# Side-chain swaps in a nanobody against a Neomicrococcus methyltransferase

The target is methylated-DNA-[protein]-cysteine S-methyltransferase from Neomicrococcus.

Target sequence: MNALMIITEPLFNEPFHMVLDSSDRAVLASGFGSLEELIARMPSAHQQLPQVDEAAEAPERAWIQDYAAGNLEALNRFTVRQSGTEFSQQCWKTLRSIAPGEPLTYSQFAAEAGRPAAVRAAASTCARNLVALVVPCHRVVRTDGSAGNYLFGTELKEKILRFEATNA

Starting nanobody, numbered sequentially along the chain: QVQLVESGGGLVQAGGSLRLSCAASRSISSFWYMGWYRQAPGKQRELVADILGGRTTNYADSVKGRFTIARDNAKNTAYLQMNSLKPEDTAVYYCNANRFGINSEALWGQGTQVTVSS

Folding the sequences together gives this model.
């Protein structure tokens, strides 16, 4: 990996940033608001790489735009890579299997990830997810139906959930 | 099998009020999403109001300040209070609810007619 390729697109009235590996175009991180804060959450080795703005015609920009237009399955087009334990990897894979408009409770998520008794550990993997939206930790909610915590704020999580429910 | 049953529709004069109710036939799971949609003749179905987790509400611009959605989580029932009704509110109103879980399908009621005369 020689550089971090940076995409920024408007989404939900926020800047949405995506950080790609220059060599294979896997998504390493994504998030709303500050690019500097997103980069700061990545492994330190990644933070030292050159940052290069991606071309306007990059297919990943179009996929973000497709999602914004209501083509909710566009998120499945991305290749993702993030470091973690075997359980974290299973949880992040499980997150990507949650259909838009069909969120799980944290207990259902832990069970789907193969460890029904490990609800707190599964919730922690949601909090450590570096690849917001594409690895859809926003699709896990509390048993009372409230959105719960979200790194980018509860209001944004609710906006995304509503968007996905109405555009499914 | 869970079904949604709407009630409270009818004919009302402009400026009047109606309260719609939507109840699930069984309370076997909590709904994370309940909403009201409407469809006037010749128009696409549109969102009127929805509620997440029983607390966070959203309204179409055309009904803000006039309509109020509420939810009784213990009864799995959503309510739509419609005040200051206008002839353009005339439509079939549909209740929608979504449950948690893999392959959960959205639930829809059969609709209730609201007619606002001038």
């Amino acid at each position: 990996m020689n550089a971090l390729m940076i995409i920024t697109e408007p989404l939900f009235n926020e800047p949405f940033h995506m950080v790609l590996d220059s060599s294979d175009r896997a998504v390493l991180a994504s998030g709303f608001g500050s690019l500097e804060e997103l980069i700061a959450r990545m492994p330190s080795a990644h933070q030292q790489l050159p940052q290069v703005d991606e071309a306007a015609e990059a297919p990943e920009r179009a996929w973000i735009q497709d999602y914004a237009a209501g083509n909710l399955e566009a998120l499945n087009r991305f290749t993702v890579r993030q470091s973690g334990t075997e359980f974290s990897q299973q949880c992040w894979k499980t997150l990507r299997s949650i259909a838009p408009g069909e969120p799980l409770t944290y207990s259902q998520f832990a069970a789907e990830a193969g460890r029904p008794a490990a609800v707190r550990a599964a919730a922690s993997t949601c909090a450590r997810n570096l690849v917001a939206l594409v690895v859809p930790c926003h699709r896990v909610v509390r048993t009372d139906g409230s959105a719960g915590n979200y790194l980018f704020g509860t209001e944004l999580k609710e906006k995304i959930l509503r968007f996905e429910a109405t555009n499914a | 099998q869970v079904q949604l049953v709407e009630s409270g529709g009818g004919l009302v004069q402009a400026g009047g009020s109606l309260r719609l109710s939507c109840a699930a036939s069984r309370s076997i799971s909590s709904f994370w999403y309940m909403g009201w949609y409407r469809q006037a003749p010749g128009k696409q179905r549109e969102l009127v109001a929805d509620i997440l987790g029983g607390r966070t509400t959203n309204y179409a611009d055309s009904v803000k300040g006039r309509f109020t959605i509420a939810r009784d989580n213990a009864k799995n029932t959503a309510y739509l209070q419609m005040n200051s009704l206008k002839p353009e509110d005339t439509a079939v109103y549909y209740c929608n609810a979504n449950r948690f879980g893999i392959n959960s399908e959205a639930l829809w009621g059969q609709g209730t007619q609201v007619t606002v005369s001038s």

All structures and binding effects described here are computed predictions, not measurements.

## Variant 1

Problem: What does Tyr33Lys, in the nanobody's CDR1 loop, do to the starting design?

Solution: The swap is expected to hurt. Tyr33 rests against the target's Ala165, whereas the lysine variant has no reliably predicted pose. A broad ring probably covers this small nonpolar residue better than a flexible, charged chain.

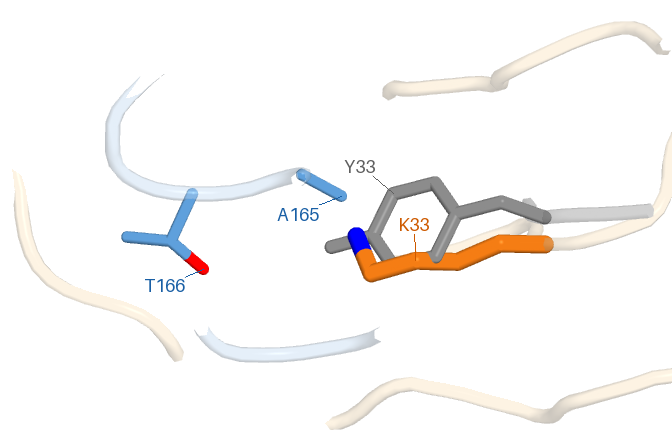
Tyr33Lys near Ala165 and Thr166, with the old side chain gray, the new one orange and target residues blue. In every panel, a dashed line is a polar contact in that particular model; the text goes by what most predictions agree on, which may be fewer bonds.

## Variant 2

Problem: How does Asn98Asp, in CDR3, compare with the incumbent, still the starting design?

Solution: It is much less likely to bind, by the model. Asn98 only grazes the target's Gly101 and Ala165, yet with aspartate the placement becomes uncertain. Such light contacts explain little, though a negative charge may sit poorly near backbone carbonyl oxygens.

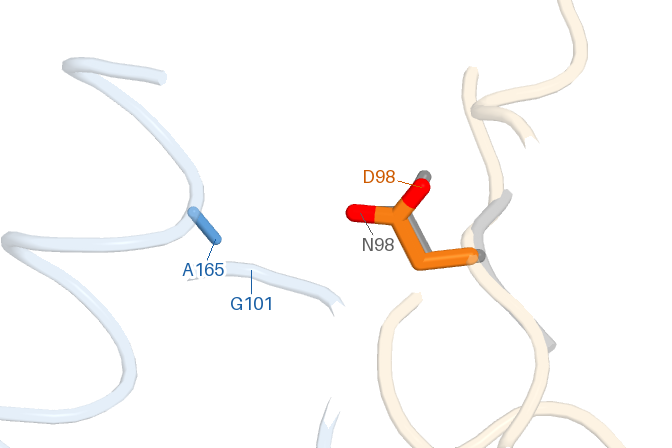
Asn98Asp laid onto the earlier design's pose, beside the target's Gly101 and Ala165.

## Variant 3

Problem: In CDR2, what follows from Leu52Thr?

Solution: Binding becomes less likely, by the model. Leu52 lies against the target's Glu158 and Arg162, and threonine leaves the pose unresolved. These charged residues have hydrocarbon stems, which leucine presumably covers better than a shorter, more polar side chain.

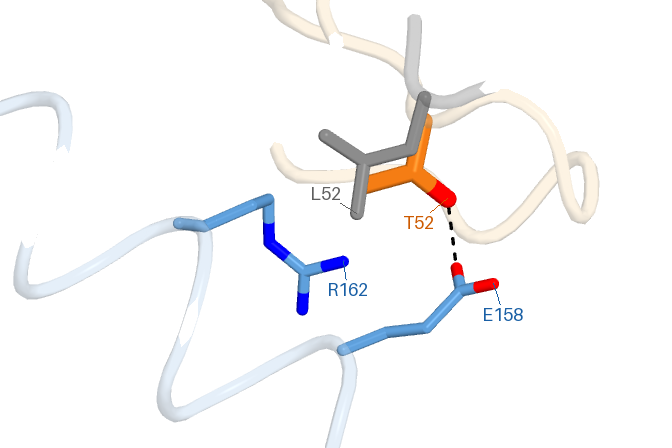
Leu52Thr with the target's Glu158 and Arg162.

## Variant 4

Problem: What happens when Gly101Asn adds a side chain in CDR3?

Solution: This is expected to hurt badly. The nanobody's Gly101 forms a backbone-to-backbone hydrogen bond with the target's Pro103, and the variant cannot be placed with confidence. That close approach may depend on glycine's small size or unusual backbone freedom.

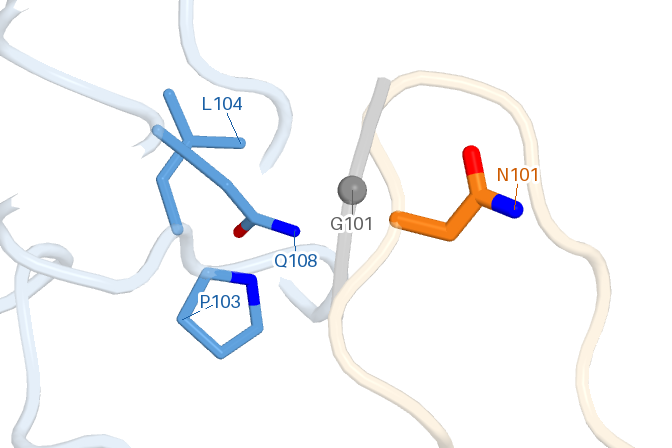
Gly101Asn with the target's Pro103, Leu104 and Gln108.

## Variant 5

Problem: How does Thr56Leu fare in CDR2?

Solution: By the model, the variant is less likely to bind. Thr56 touches and hydrogen-bonds to the target's Glu158, while its backbone bonds to Arg162. With leucine, no dependable pose emerges, plausibly because the hydroxyl that serves Glu158 is gone.

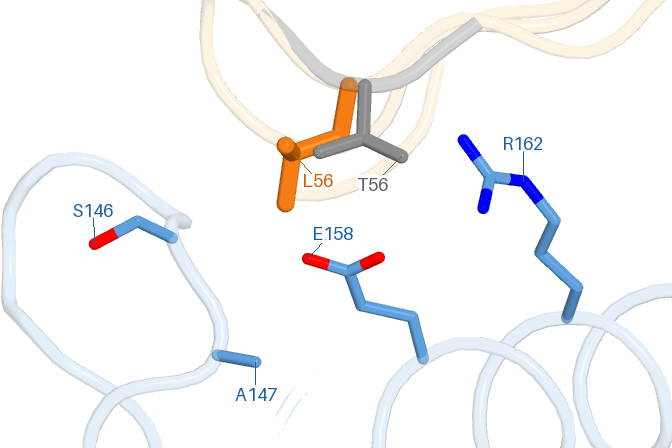
Thr56Leu with the target's Ser146, Ala147, Glu158 and Arg162.

## Variant 6

Problem: Back in CDR1, what does Tyr33Val do?

Solution: It is expected to hurt considerably. As with lysine, replacing the ring that meets the target's Ala165 leaves the pose in doubt. Valine is nonpolar but short, which suggests that this position needs tyrosine's reach and shape as well as hydrophobicity.

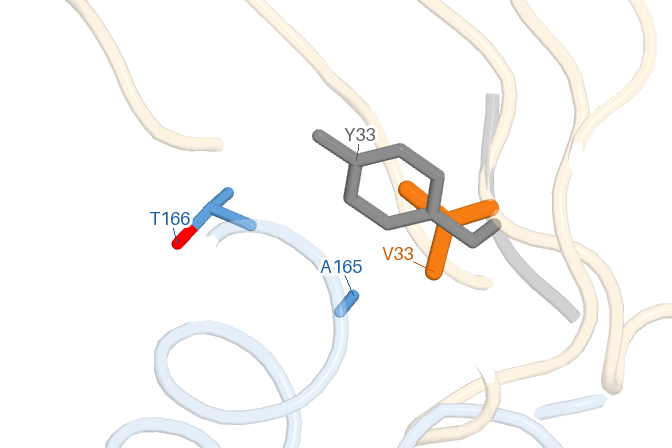
Tyr33Val laid onto the earlier design's pose, near the target's Ala165 and Thr166.

## Variant 7

Problem: What is the effect of Ile102Arg in CDR3?

Solution: The variant is far more likely to bind, by the model, and becomes the incumbent. Isoleucine merely leans on the target's Glu112. Arginine keeps that contact and adds a salt bridge, while also nestling against Ser97 and hydrogen-bonding to its side chain and backbone. A long, positive hydrogen-bond donor appears well matched to this oxygen-rich patch.

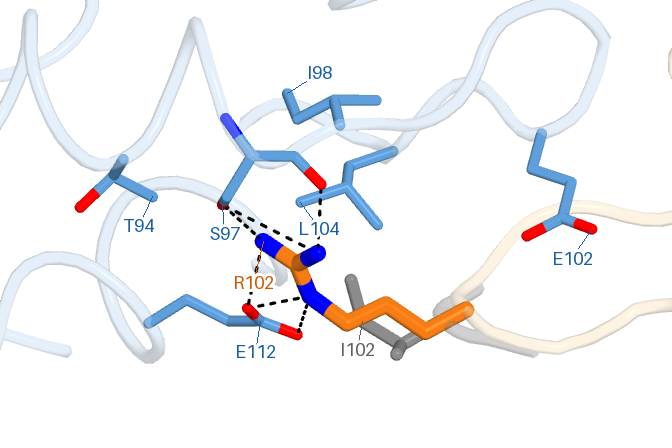
Ile102Arg with target residues including Ser97, Glu102 and Glu112.

## Variant 8

Problem: With Arg102 in place, how does Asp50Trp in CDR2 compare?

Solution: Binding is much less likely, by the model. Asp50 sits against the target's Arg162 and forms a salt bridge with it. Tryptophan removes the charge and adds bulk, and the pose becomes unreliable. Either change could be responsible.

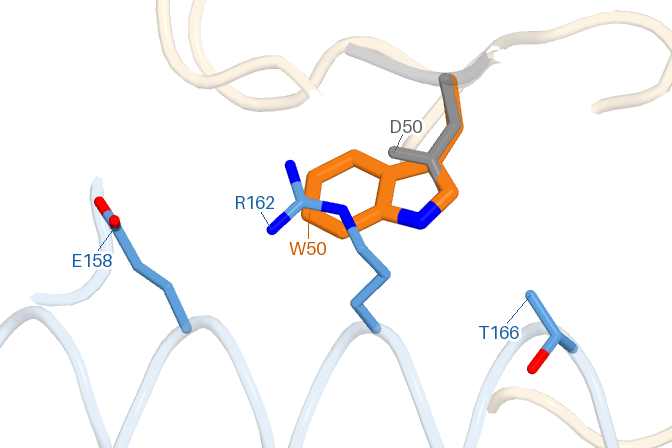
Asp50Trp laid onto the earlier design's pose, with the target's Glu158, Arg162 and Thr166.

## Variant 9

Problem: What comes of Phe100Ile in CDR3?

Solution: The swap is expected to help greatly and joins Arg102 in the incumbent. Phenylalanine contacts the target's Thr105, Val141, Thr143 and Gly145. Isoleucine keeps Thr105 and Val141, gives up the others and picks up Leu104, while the nanobody's Trp32 now meets Gly145. The compact branched chain may fit these loops better and let Trp32 settle closer.

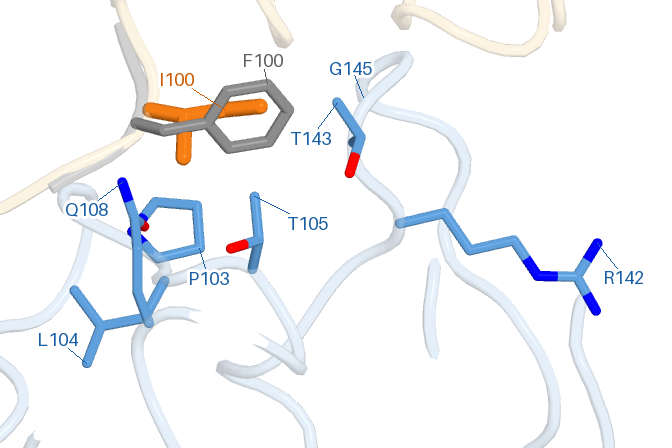
Phe100Ile with target residues including Leu104, Thr105, Thr143 and Gly145.

## Variant 10

Problem: How does the new incumbent respond to Gly54Leu in CDR2?

Solution: It becomes less likely to bind, by the model. Gly54 brushes the target's Gly145 and Ser146, and leucine finds no lasting contact. The added bulk gains nothing, and losing glycine may strain the loop.

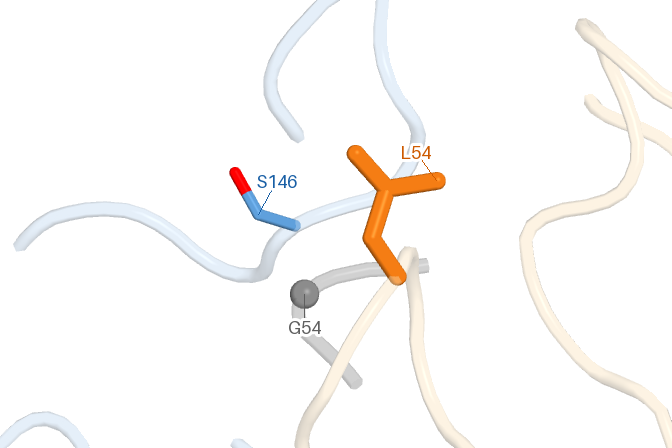
Gly54Leu near the target's Ser146.

## Variant 11

Problem: What does Ser104Arg do in CDR3?

Solution: No real change is expected, so Ser104 stays. Both side chains only skim the target's Glu102. Opposite charges are near each other, but no salt bridge forms.

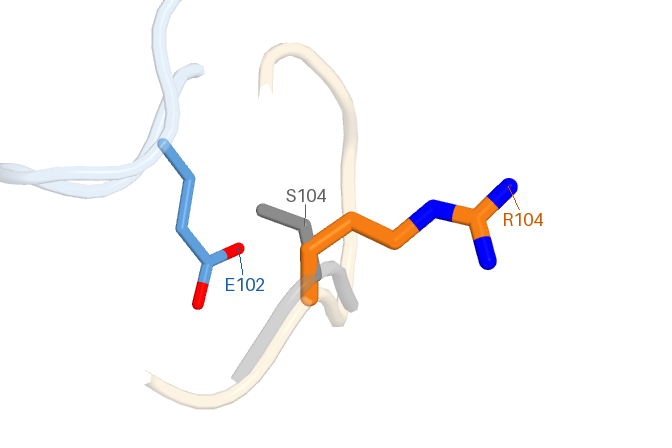
Ser104Arg near the target's Glu102.

## Variant 12

Problem: What is the result of Ser29Ala in CDR1?

Solution: The variant is about as likely to bind, by the model, and is not kept. Serine has no consistent target contact, and alanine only brushes Thr143 and Asp144. The hydroxyl seems dispensable at this fringe position.

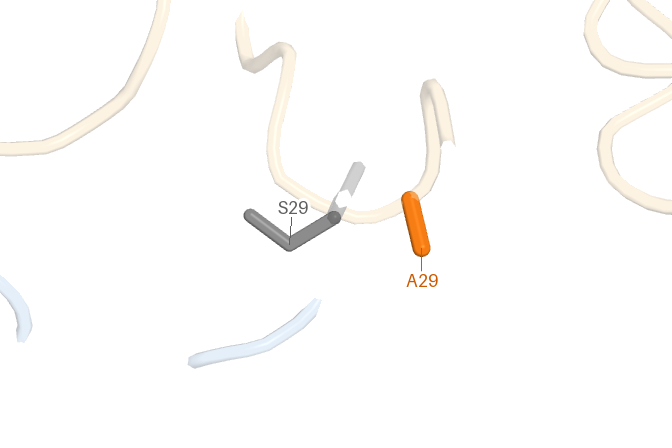
Ser29Ala, with no target residue close enough to be drawn.

## Variant 13

Problem: How does Ile51Glu, in CDR2, compare with the incumbent?

Solution: The swap is expected to hurt. Ile51 makes no stable contact with the target. Glutamate just grazes Arg162, and the nanobody's Tyr33 gains contact with the target's Thr166. These changes do not explain the loss. Isoleucine here usually points into a nanobody's core, where a charge could disturb the fold.

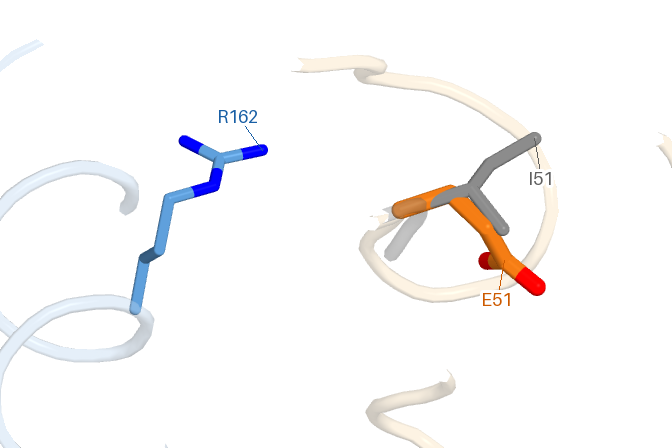
Ile51Glu near the target's Arg162.

## Variant 14

Problem: Returning to CDR3, what does Ser104Gln do?

Solution: It is expected to make little difference, and serine remains. Like serine and arginine, glutamine has only glancing contact with the target's Glu102. The position appears tolerant of polar side chains, whatever their length.

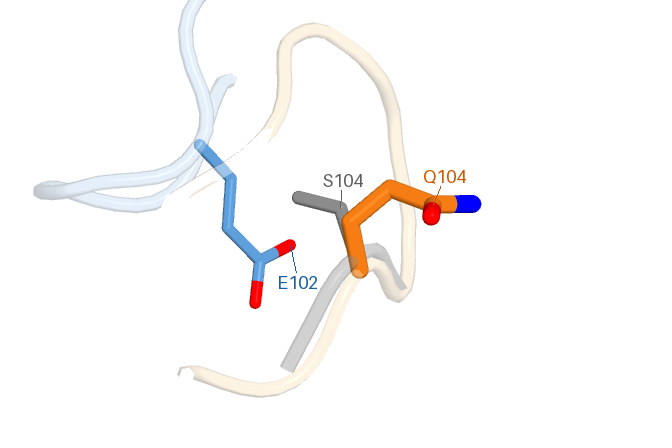
Ser104Gln near the target's Glu102.

## Variant 15

Problem: What follows from Gly53Thr in CDR2?

Solution: By the model, the chance of binding is about unchanged, so Gly53 stays. Glycine lightly touches the target's Asp144, Gly145 and Ser146. Threonine hydrogen-bonds to the Asp144 backbone and presses on Gly145. A cost in loop shape or displaced water may offset these new contacts.

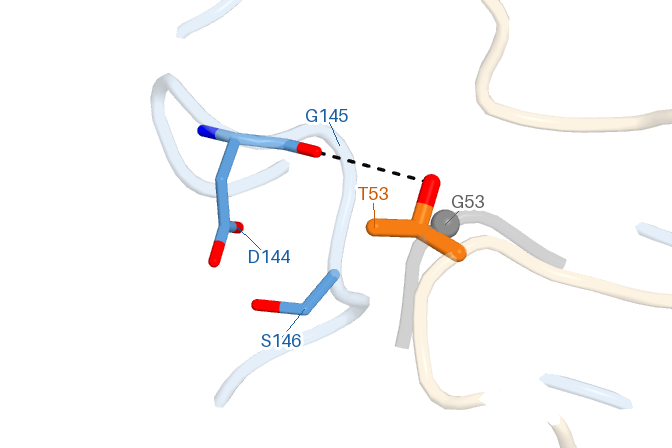
Gly53Thr with the target's Asp144, Gly145 and Ser146.

## Variant 16

Problem: How does Asn98Arg fare in CDR3?

Solution: It is expected to help and is carried forward alongside Ile100 and Arg102. Where asparagine only grazes the target's Gly101 and Ala165, arginine lies against Ala165 and hydrogen-bonds to its backbone. Together with the aspartate result, this suggests that the site prefers a long, positive donor to a short acid.

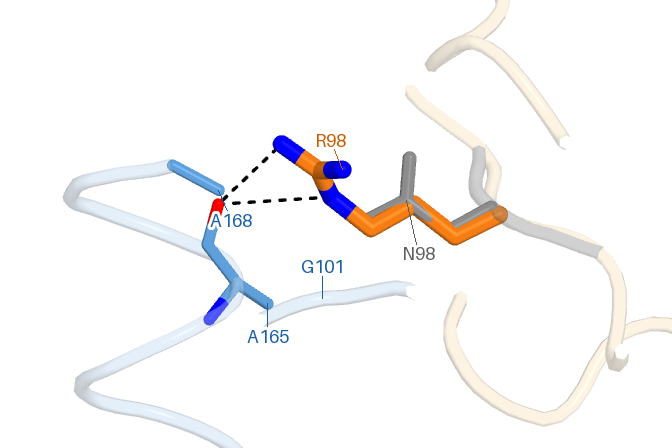
Asn98Arg with the target's Gly101, Ala165 and Ala168.

## Variant 17

Problem: What does Leu52Trp, in CDR2, do to this incumbent?

Solution: It makes binding far less likely, by the model. Tryptophan keeps leucine's contact with the target's Glu158 but trades Arg162 for Leu161. Elsewhere, the nanobody's Arg102 no longer lies snugly against the target's Ser97, so the large ring may shift the whole binder. Given the threonine result, a medium-sized nonpolar side chain seems to fit best.

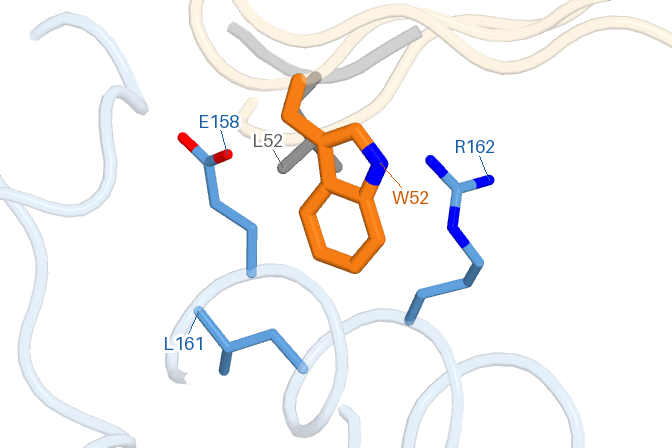
Leu52Trp with the target's Glu158, Leu161 and Arg162.

## Variant 18

Problem: What is the effect of Thr56Ser in CDR2?

Solution: The swap is expected to be roughly neutral, and Thr56 stays. Serine preserves the hydrogen bond to the target's Glu158 and the backbone bond to Arg162. It loses threonine's close fit against Glu158 but adds a side-chain bond to Arg162. Set beside the leucine result, this points to a small hydroxyl-bearing residue as the requirement.

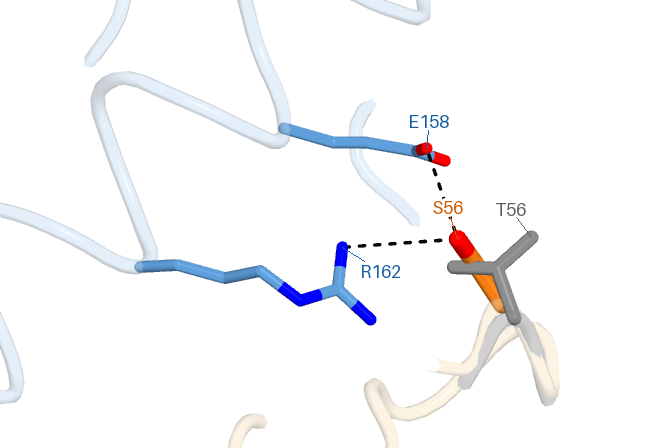
Thr56Ser with the target's Glu158 and Arg162.

## What the target wants from a binder

The best design carries Asn98Arg + Phe100Ile + Ile102Arg, all in CDR3. By the model, it is far more likely to bind than the starting nanobody, and its interface is confidently predicted.

Final sequence: QVQLVESGGGLVQAGGSLRLSCAASRSISSFWYMGWYRQAPGKQRELVADILGGRTTNYADSVKGRFTIARDNAKNTAYLQMNSLKPEDTAVYYCNARRIGRNSEALWGQGTQVTVSS

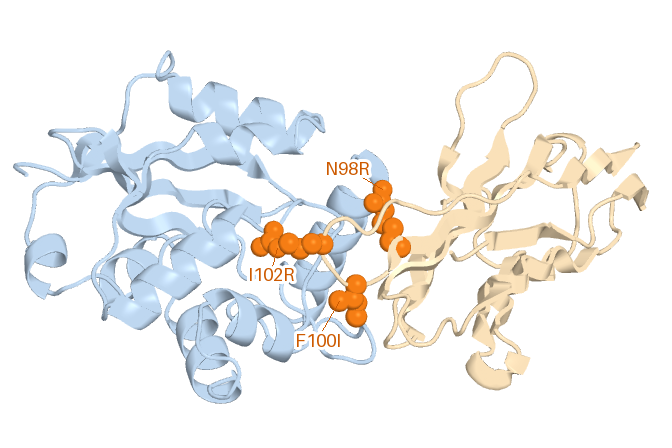
The whole final complex, with the target pale blue, the nanobody pale orange and the side chains that differ from the start as orange spheres.

In CDR3, the predictions favor long, positive hydrogen-bond donors at two sites: Arg102 for the target's Ser97 and Glu112, and Arg98 for its Ala165 backbone. Between them, they favor a branched hydrophobic residue, Ile100, against the target's Leu104, Thr105 and Val141, and glycine at 101 for the backbone bond to the target's Pro103.

Along the target helix bearing Glu158, Arg162 and Ala165, they favor the nanobody's acidic Asp50, medium-sized nonpolar Leu52, a small hydroxyl residue at 56 and aromatic Tyr33. The nanobody's Trp32, Asn58 and Asn103 also contribute contacts, but no swap tests them.

The predictions argue against an acid at nanobody positions 51 or 98, tryptophan at 50 or 52, threonine at 52, leucine at 54 or 56, and giving up Tyr33 or Gly101. Positions 29, 53 and 104 tolerate the swaps tried without gaining from them, so a new contact or a nearby opposite charge does not by itself improve predicted binding.